The target is a SAM-dependent methyltransferase from Campylobacter.

Target sequence: MNKKDIWENIYKERSRCILYPSENFVGFFYRTFIKEKKENISILELGCGWGNNLNFLRQEGYNPTGIDFSQEAVDYLKKQNYDVHCNNISQIDVNKYQSKFDLIYACGVLECNNIPDIEKTLLFCYKALKENGKIYILSTNNDFYDKDLVPTPITKELFLSIIKKYDINFKNIQIDYLTKTLYNQEKTIKLIEITCSK

Starting nanobody, numbered sequentially along the chain: QVQLVESGGGLVQPGGSLRLSCVASGFTVSFIVSNWFRQAPGKEREFVAGVISSSGSTYYADSVKGRFTVSRDDAKNTVYLQMNSLKPEDTGVYYCKRYSSELGKSLWGQGTQVTVSS

Predicted complex (target, then binder):
């Protein structure tokens, strides 16, 4: 079963969509972009899934763009009039999106890819950000999930090595760690939160 | 039906303290993010402090770090802002903004005035 089939099955099993956004992303967004709504900022979500974070931004008066490789998720979101596109986040034509976004965010998606695809995705993000644009990454940091779901937990060392390898000049790099413990679990979910500016 | 009401503002001398409260009334709903903002006359509204419900993580604007503390009382559905070592620059209307996944939206309170007078 390839990666796309695995994720499409996950989306189907979660067909009763709970439109709860990532609380960490919500908190970040309010801290970073709190002004009365007087400017139109361009926002891209990588791996938008069923649109939980897109819905949050819509309710706040923004019109974000989303990309997800699940055609089923994209079709659902298009029916809700979201600006979404079916694509692999590691294969986006950078020329189409050069210096377009004030914010690019990825919640729970980078770690679902192999290292070469993560590298391509980060390079895309850097090129697609406007000057002073921001990237927000929230990803699994440990081996809580099976390798079929999370082949590449995201670490500080991996992120920094990719930035160095491709001479990516992010500024104001902030890296934080979060821990969640689920009932009846022997393991905890560790998350890494990365915020940078171009 | 759900309303946020701020209280605890007032006039205080520099170096003083105030404790603001933001209580949610109406139907019982939970909030996943609770933030405090402030707006001085003629200036844009700015972030002051916030708390994330699940982790308890708190965040502060650089201008208030070490002086302000955000906290919660979930039984009262209330978020607090303890403001110590107040400065004239802290003068403004303080608002809470809280996001509820159950409502699918955020709510603003009406604001409470804080005046730090030398």
């Amino acid at each position: 079963m390839n990666k796309k089939d695995i994720w499409e099955n996950i989306y189907k099993e979660r067909s009763r969509c709970i439109l709860y956004p990532s609380e960490n992303f919500v908190g970040f967004f309010y801290r970073t972009f709190i002004k009365e709504k007087k400017e139109n900022i361009s926002i891209l979500e990588l791996g938008c899934g069923w649109g939980n974070n897109l819905n949050f931004l819509r309710q706040e008066g923004y019109n974000p763009t989303g990309i997800d490789f699940s055609q089923e998720a994209v079709d659902y979101l298009k029916k809700q009039n979201y600006d979404v596109h079916c694509n692999n986040i590691s294969q986006i034509d950078v020329n189409k999106y050069q210096s377009k976004f004030d914010l690019i965010y990825a919640c729970g998606v980078l770690e679902c890819n192999n290292i070469p695809d993560i590298e391509k995705t980060l390079l895309f993000c850097y090129k697609a950000l406007k000057e002073n644009g921001k990237i927000y990454i929230l990803s699994t940091n440990n081996d809580f999930y099976d390798k079929d779901l999370v082949p590449t937990p995201i670490t500080k060392e991996l992120f920094l090595s990719i930035i160095k390898k491709y001479d990516i000049n992010f500024k104001n790099i902030q890296i934080d760690y979060l821990t969640k413990t689920l009932y009846n679990q022997e393991k905890t979910i560790k998350l890494i939160e990365i915020t940078c500016s171009k | 039906q759900v309303q946020l009401v701020e209280s605890g503002g007032g006039l205080v001398q520099p170096g003083g303290s105030l404790r603001l409260s933001c209580v949610a009334s109406g139907f019982t709903v939970s909030f996943i993010v609770s933030n405090w903002f402030r707006q001085a006359p003629g200036k844009e509204r700015e972030f002051v402090a916030g708390v994330i419900s699940s982790s308890g993580s708190t965040y502060y604007a650089d201008s208030v770090k070490g002086r302000f503390t955000v906290s919660r009382d979930d039984a009262k559905n209330t978020v607090y802002l303890q403001m110590n070592s107040l400065k004239p620059e802290d003068t403004g209307v303080y608002y809470c903004k809280r996001y509820s996944s159950e409502l699918g939206k955020s709510l603003w309170g009406q604001g409470t005035q804080v005046t730090v007078s030398s």

All structures and binding outcomes here are computed rather than measured.

If I32R/V33I is introduced into the nanobody's CDR1, the predicted verdict for binding is a large impairment. In the starting design, I32 rests against the target's E23, and V33 against its E23, V26, G27 and Y30. Arginine might seem a natural partner for that glutamate, but the variant cannot be placed reliably, so its new contacts are unknown.

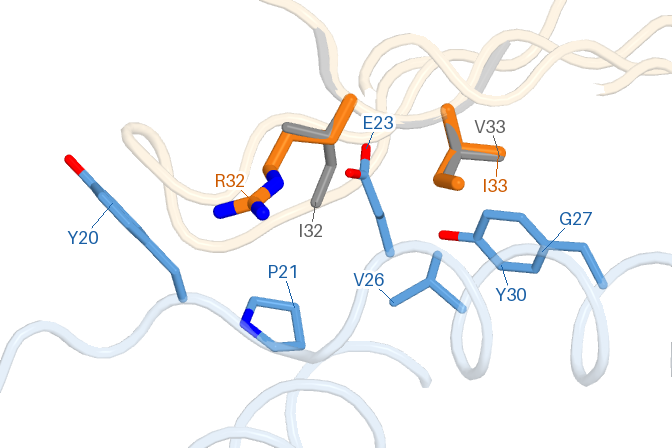
I32R/V33I laid onto the earlier pose, with old side chains gray, new ones orange, and target residues including E23, V26 and Y30 blue. These views use one predicted model apiece and draw its polar contacts as dashes; the description keeps to bonds found in a majority of the models.

Once V33R is made alone, the modelled interaction is severely undermined. Valine fits against a largely nonpolar stretch of target helix, where a long, charged arginine is probably hard to accommodate.

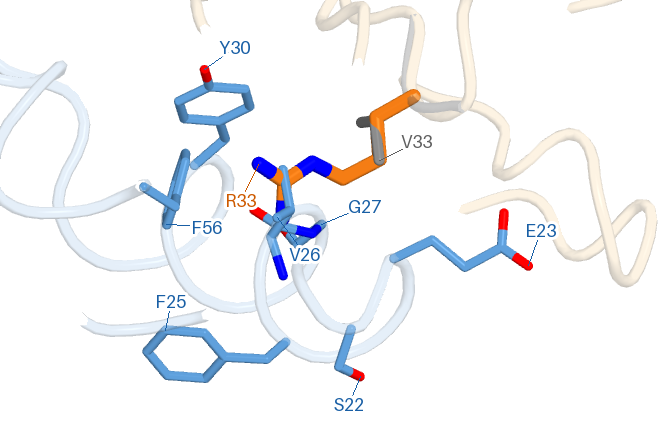
V33R on the earlier pose, near target E23, V26, G27 and Y30.

In the prediction, I32K/S54N/G104T appears to compromise binding badly. In CDR2, S54 hydrogen-bonds to target E23 through both backbone and side chain, while G104 in CDR3 grazes target Q59. Asparagine may not reproduce serine's geometry, though with no dependable structure, any of the changes could be responsible.

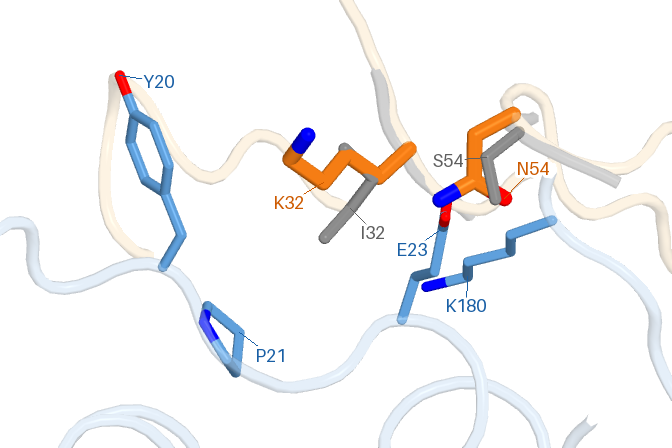
I32K/S54N on the earlier pose, near target Y20, P21 and E23.

The computed binding call for S101Y/S106N is a loss. These CDR3 serines have different jobs: S101 lies against target Y20, and S106 hydrogen-bonds to target E60. Both replacements are larger and might crowd their partners, but their placement is uncertain.

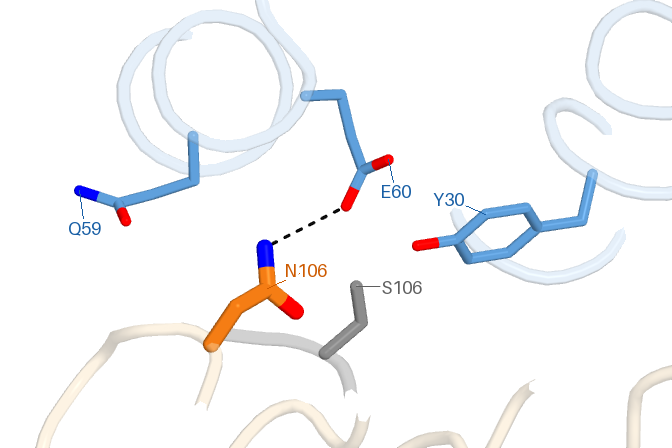
S106N with target Y30, Q59 and E60.

I32K/S54H likely disfavors complex formation, by a wide predicted margin. Both original residues contact target E23, and the variant has no trustworthy pose. Offering that glutamate a positive charge at binder position 32 again brings no visible reward, although the bulky histidine could be masking one.

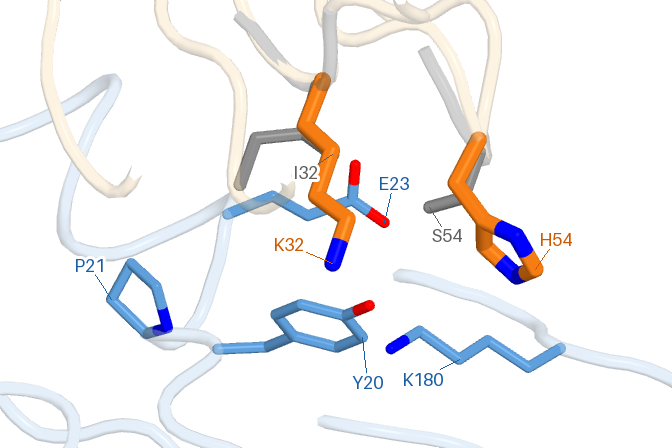
I32K/S54H on the earlier pose, near target P21, E23 and K180.

With Y99N/S101G/S106Q in CDR3, the expected verdict is a heavy impairment. The binder's Y99 nestles among target P21, V26, Y30 and F56, a hydrophobic patch well suited to an aromatic ring. Small, polar asparagine would plausibly leave it poorly covered, though the new contacts are unresolved.

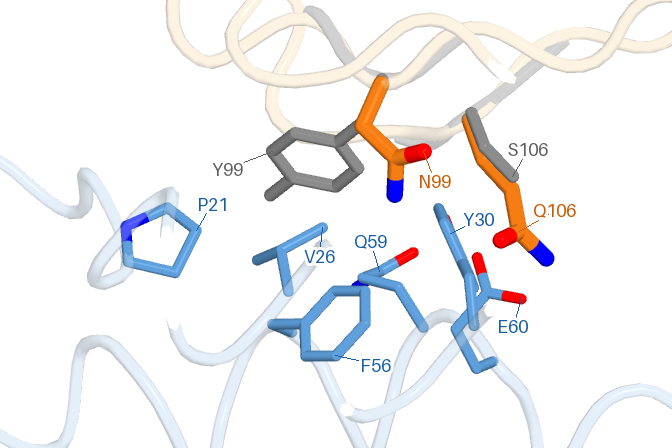
Y99N/S106Q on the earlier pose, near target P21, Y30, F56 and E60.

Once Y99M/S106E is made, the predicted interaction is greatly weakened. Methionine keeps binder position 99 hydrophobic but gives up the ring, while glutamate puts a negative charge where serine bonded to the target's acidic E60. Either could hurt, and no reliable pose separates them.

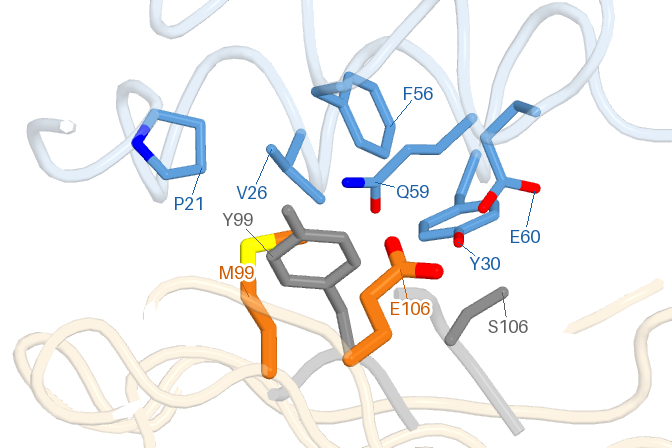
Y99M/S106E with target P21, F56, Q59 and E60.

As modelled, I52V/S57T/Y59V in CDR2 appears to be neutral. The binder shifts: position 52 trades target E23 for Y30, position 57 goes from brushing L178 to meeting R31, and position 59 keeps R31 while adding Y30 and K35. The binder's V33 gains target F56 but loses E23, V26 and G27. Gains and losses seem to cancel, and the starting design remains the running best.

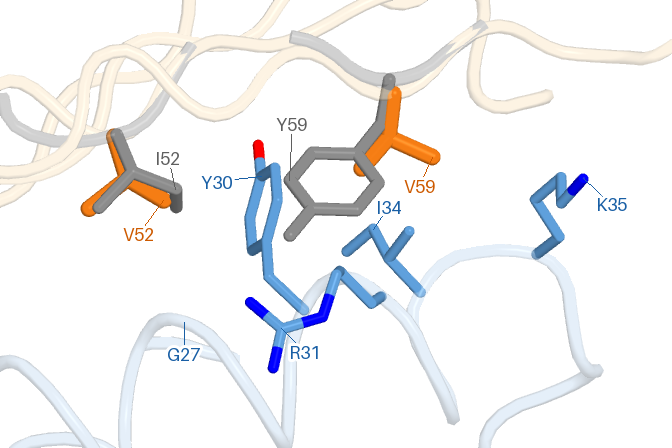
I52V/Y59V near target Y30, R31 and K35, with the old binder laid onto the new pose.

The predicted binding call for I32L/Y59I/E102S is a gain. L32 reaches target P21 as well as E23, I59 meets target Y30 as well as R31, and S102 skims target Y20 where glutamate had no steady partner. The pose shifts, loosening the binder's V33 and letting its Y60 backbone hydrogen-bond to target K35. Broader hydrophobic contact may explain the result, and all three changes enter the running best.

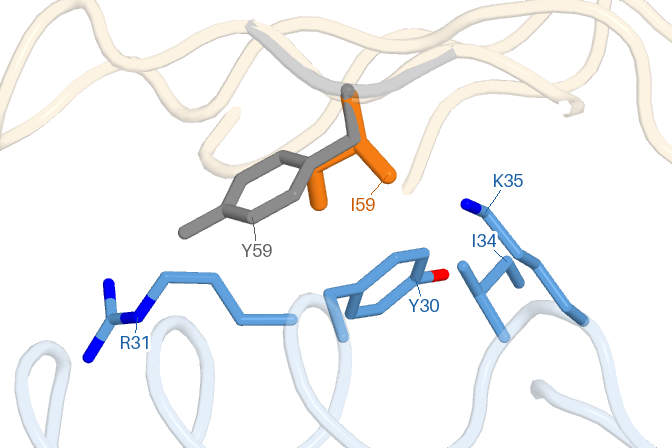
Y59I near target Y30, R31 and I34, with the old binder laid onto the new pose.

I52V/S101Y/K105H is predicted to strongly disfavor complex formation. In the running best, I52 sits against target G27, S101 against target Y20, and K105 just reaches target Q59. Tyrosine at 101 again accompanies a loss, but the structure is too uncertain to assign blame.

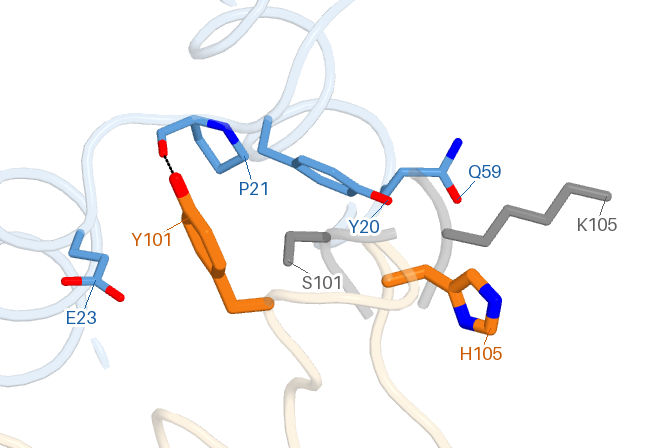
S101Y/K105H with target Y20, P21 and Q59.

If I52R/K97H/Y99V is introduced, the computed verdict is a major impairment. The binder's K97 forms a salt bridge with target E60, which a shorter, mostly neutral histidine is unlikely to keep. Valine probably cannot match Y99's reach to target P21, F56 and Q59, and it lacks a hydroxyl for N55. Arginine also brings bulk beside target G27, though no clear pose tests these ideas.

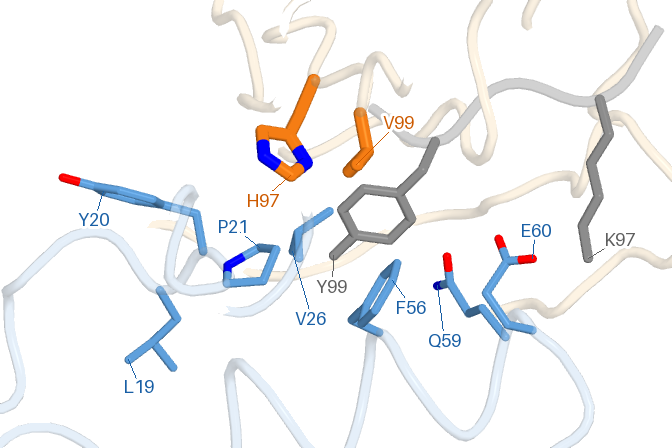
K97H/Y99V with target P21, F56, Q59 and E60.

Once S101G is made alone, the predicted interaction is greatly strengthened. Serine leaned on target Y20, whereas glycine only brushes L19, Y20 and P21. The gains lie elsewhere, as L32 picks up target Y20 and I59 picks up target I34, perhaps because the loop settles differently. The change joins the running best, showing how a useful substitution can hide in a losing combination such as Y99N/S101G/S106Q.

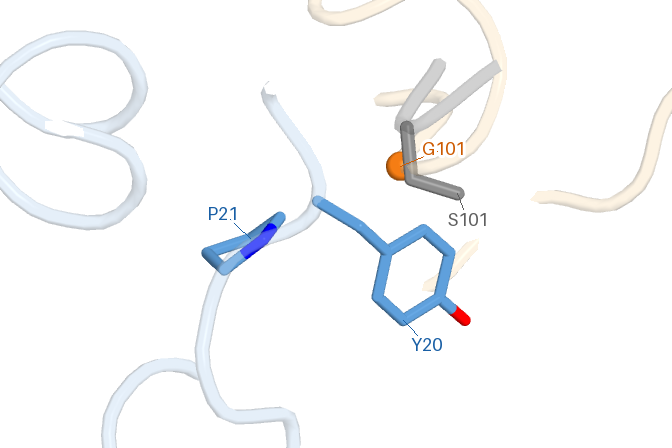
S101G with target Y20 and P21.

By the calculation, Y99S/S106T appears to compromise binding sharply. Y99 pressed against target P21, F56 and Q59, but serine makes only glancing contact with Y30, F56 and E60. T106 keeps a backbone hydrogen bond to target Q59 yet loses serine's other contacts there and its bond to E60. This thinner CDR3 contact probably outweighs small gains elsewhere.

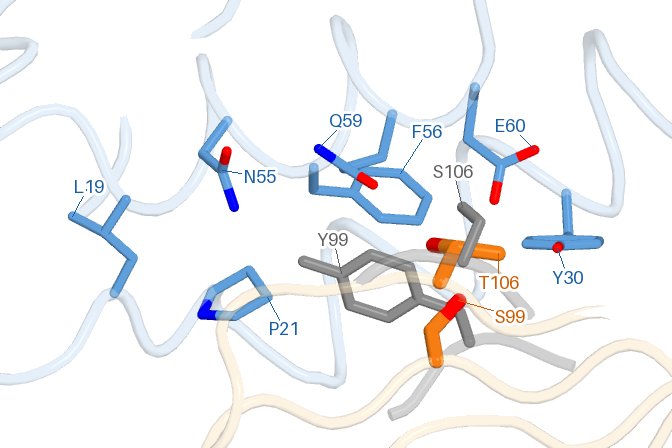
Y99S/S106T with target P21, F56, Q59 and E60.

The modelled binding call for I52N/Y99N/G104Q is a large loss, with no settled pose. Polar asparagines replace both the isoleucine lying against target G27 and R31 and the tyrosine covering target F56. G104 bonds to target N55 through its backbone, in a conformation glutamine may resist.

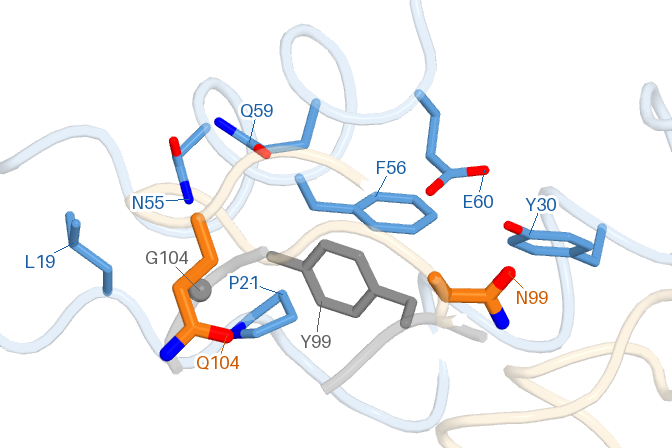
Y99N/G104Q on the earlier pose, near target P21, N55 and F56.

I59V/G101L/K105L likely disfavors complex formation, and the predicted drop is steep. Valine shortens a side chain that spans target Y30, R31 and I34, while leucines replace the helpful glycine and a lysine on the fringe of target Q59. Without reliable new contacts, the cause stays open.

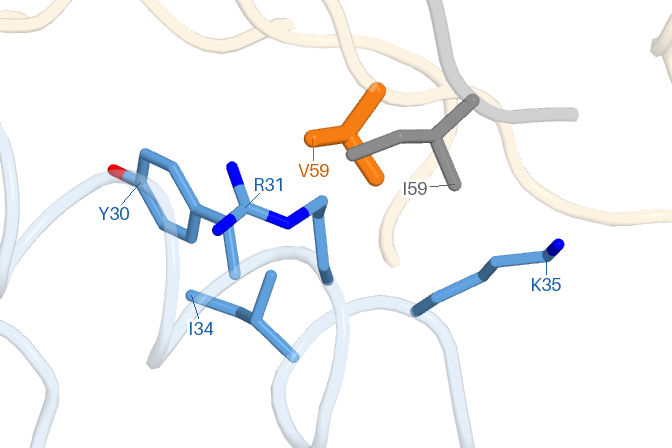
I59V with target Y30, R31 and I34.

With L32R/N35D/Y99L, the expected verdict is a severe impairment. L32 had covered target Y20, P21, E23 and V26, and the binder's N35 had rested on target Y30. Placing charges against these mostly nonpolar surfaces while removing Y99's ring is plausibly costly, although the resulting arrangement is unclear.

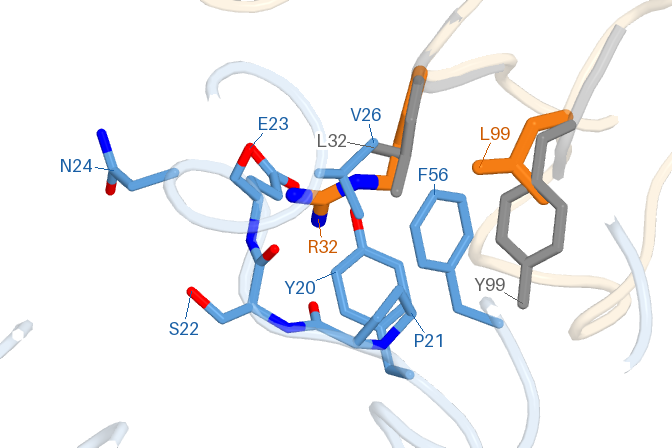
L32R/Y99L on the earlier pose, near target P21, E23, V26 and F56.

Once I52L/G101T is made, the computed interaction is strengthened, and both changes are kept. L52 retains target G27 and exchanges R31 for E23, while T101 settles against target Y20, which glycine only grazed. In the framework, F37 takes over from F47 on target I34 and E44 gains a salt bridge to target K37, though Y60 loses its bond to target K35. Neither change can claim the credit alone, but position 101 evidently has room for a small side chain.

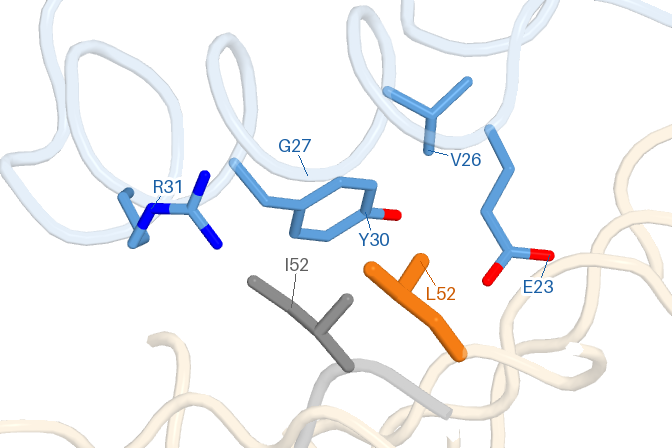
I52L with target E23, G27 and R31.

The best design overall carries I32L/I52L/Y59I/S101T/E102S. It is predicted to bind far better than the start, with a confidently modelled interface.

Final sequence: QVQLVESGGGLVQPGGSLRLSCVASGFTVSFLVSNWFRQAPGKEREFVAGVLSSSGSTIYADSVKGRFTVSRDDAKNTVYLQMNSLKPEDTGVYYCKRYSTSLGKSLWGQGTQVTVSS

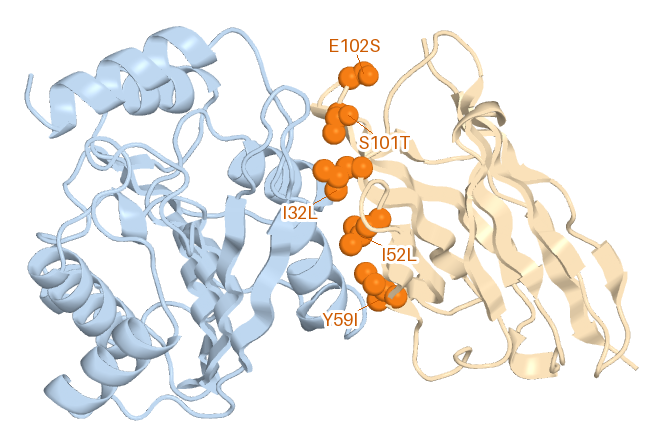
The whole final complex, with the target pale blue, the binder pale orange, and side chains that differ from the start as orange spheres.

For this target, the predictions favor a binder with tyrosine at 99, covering target P21, F56 and Q59 and hydrogen-bonding to N55 and the L19 backbone. Every variant replacing it fares far worse, though none changes it alone. Nearby, they favor keeping K97 and S106 for target E60, and G104 for target N55. Binder position 101 does best with glycine or, alongside L52, threonine.

Elsewhere, they favor aliphatic side chains along the target's helix: leucine at binder positions 32 and 52, valine at 33 and isoleucine at 59. Target E23 is served by hydrogen bonds from the binder's S53, S54 and S55, target Y30 by its N35 and F47, and target K35 and K37 by its framework acids D62 and E44. The clearest thing to avoid is arginine at binder position 33. Combined changes also argue against positive charge at 32, polar or charged residues at 52, bulky ones at 101, and replacing the serines at 54 and 106.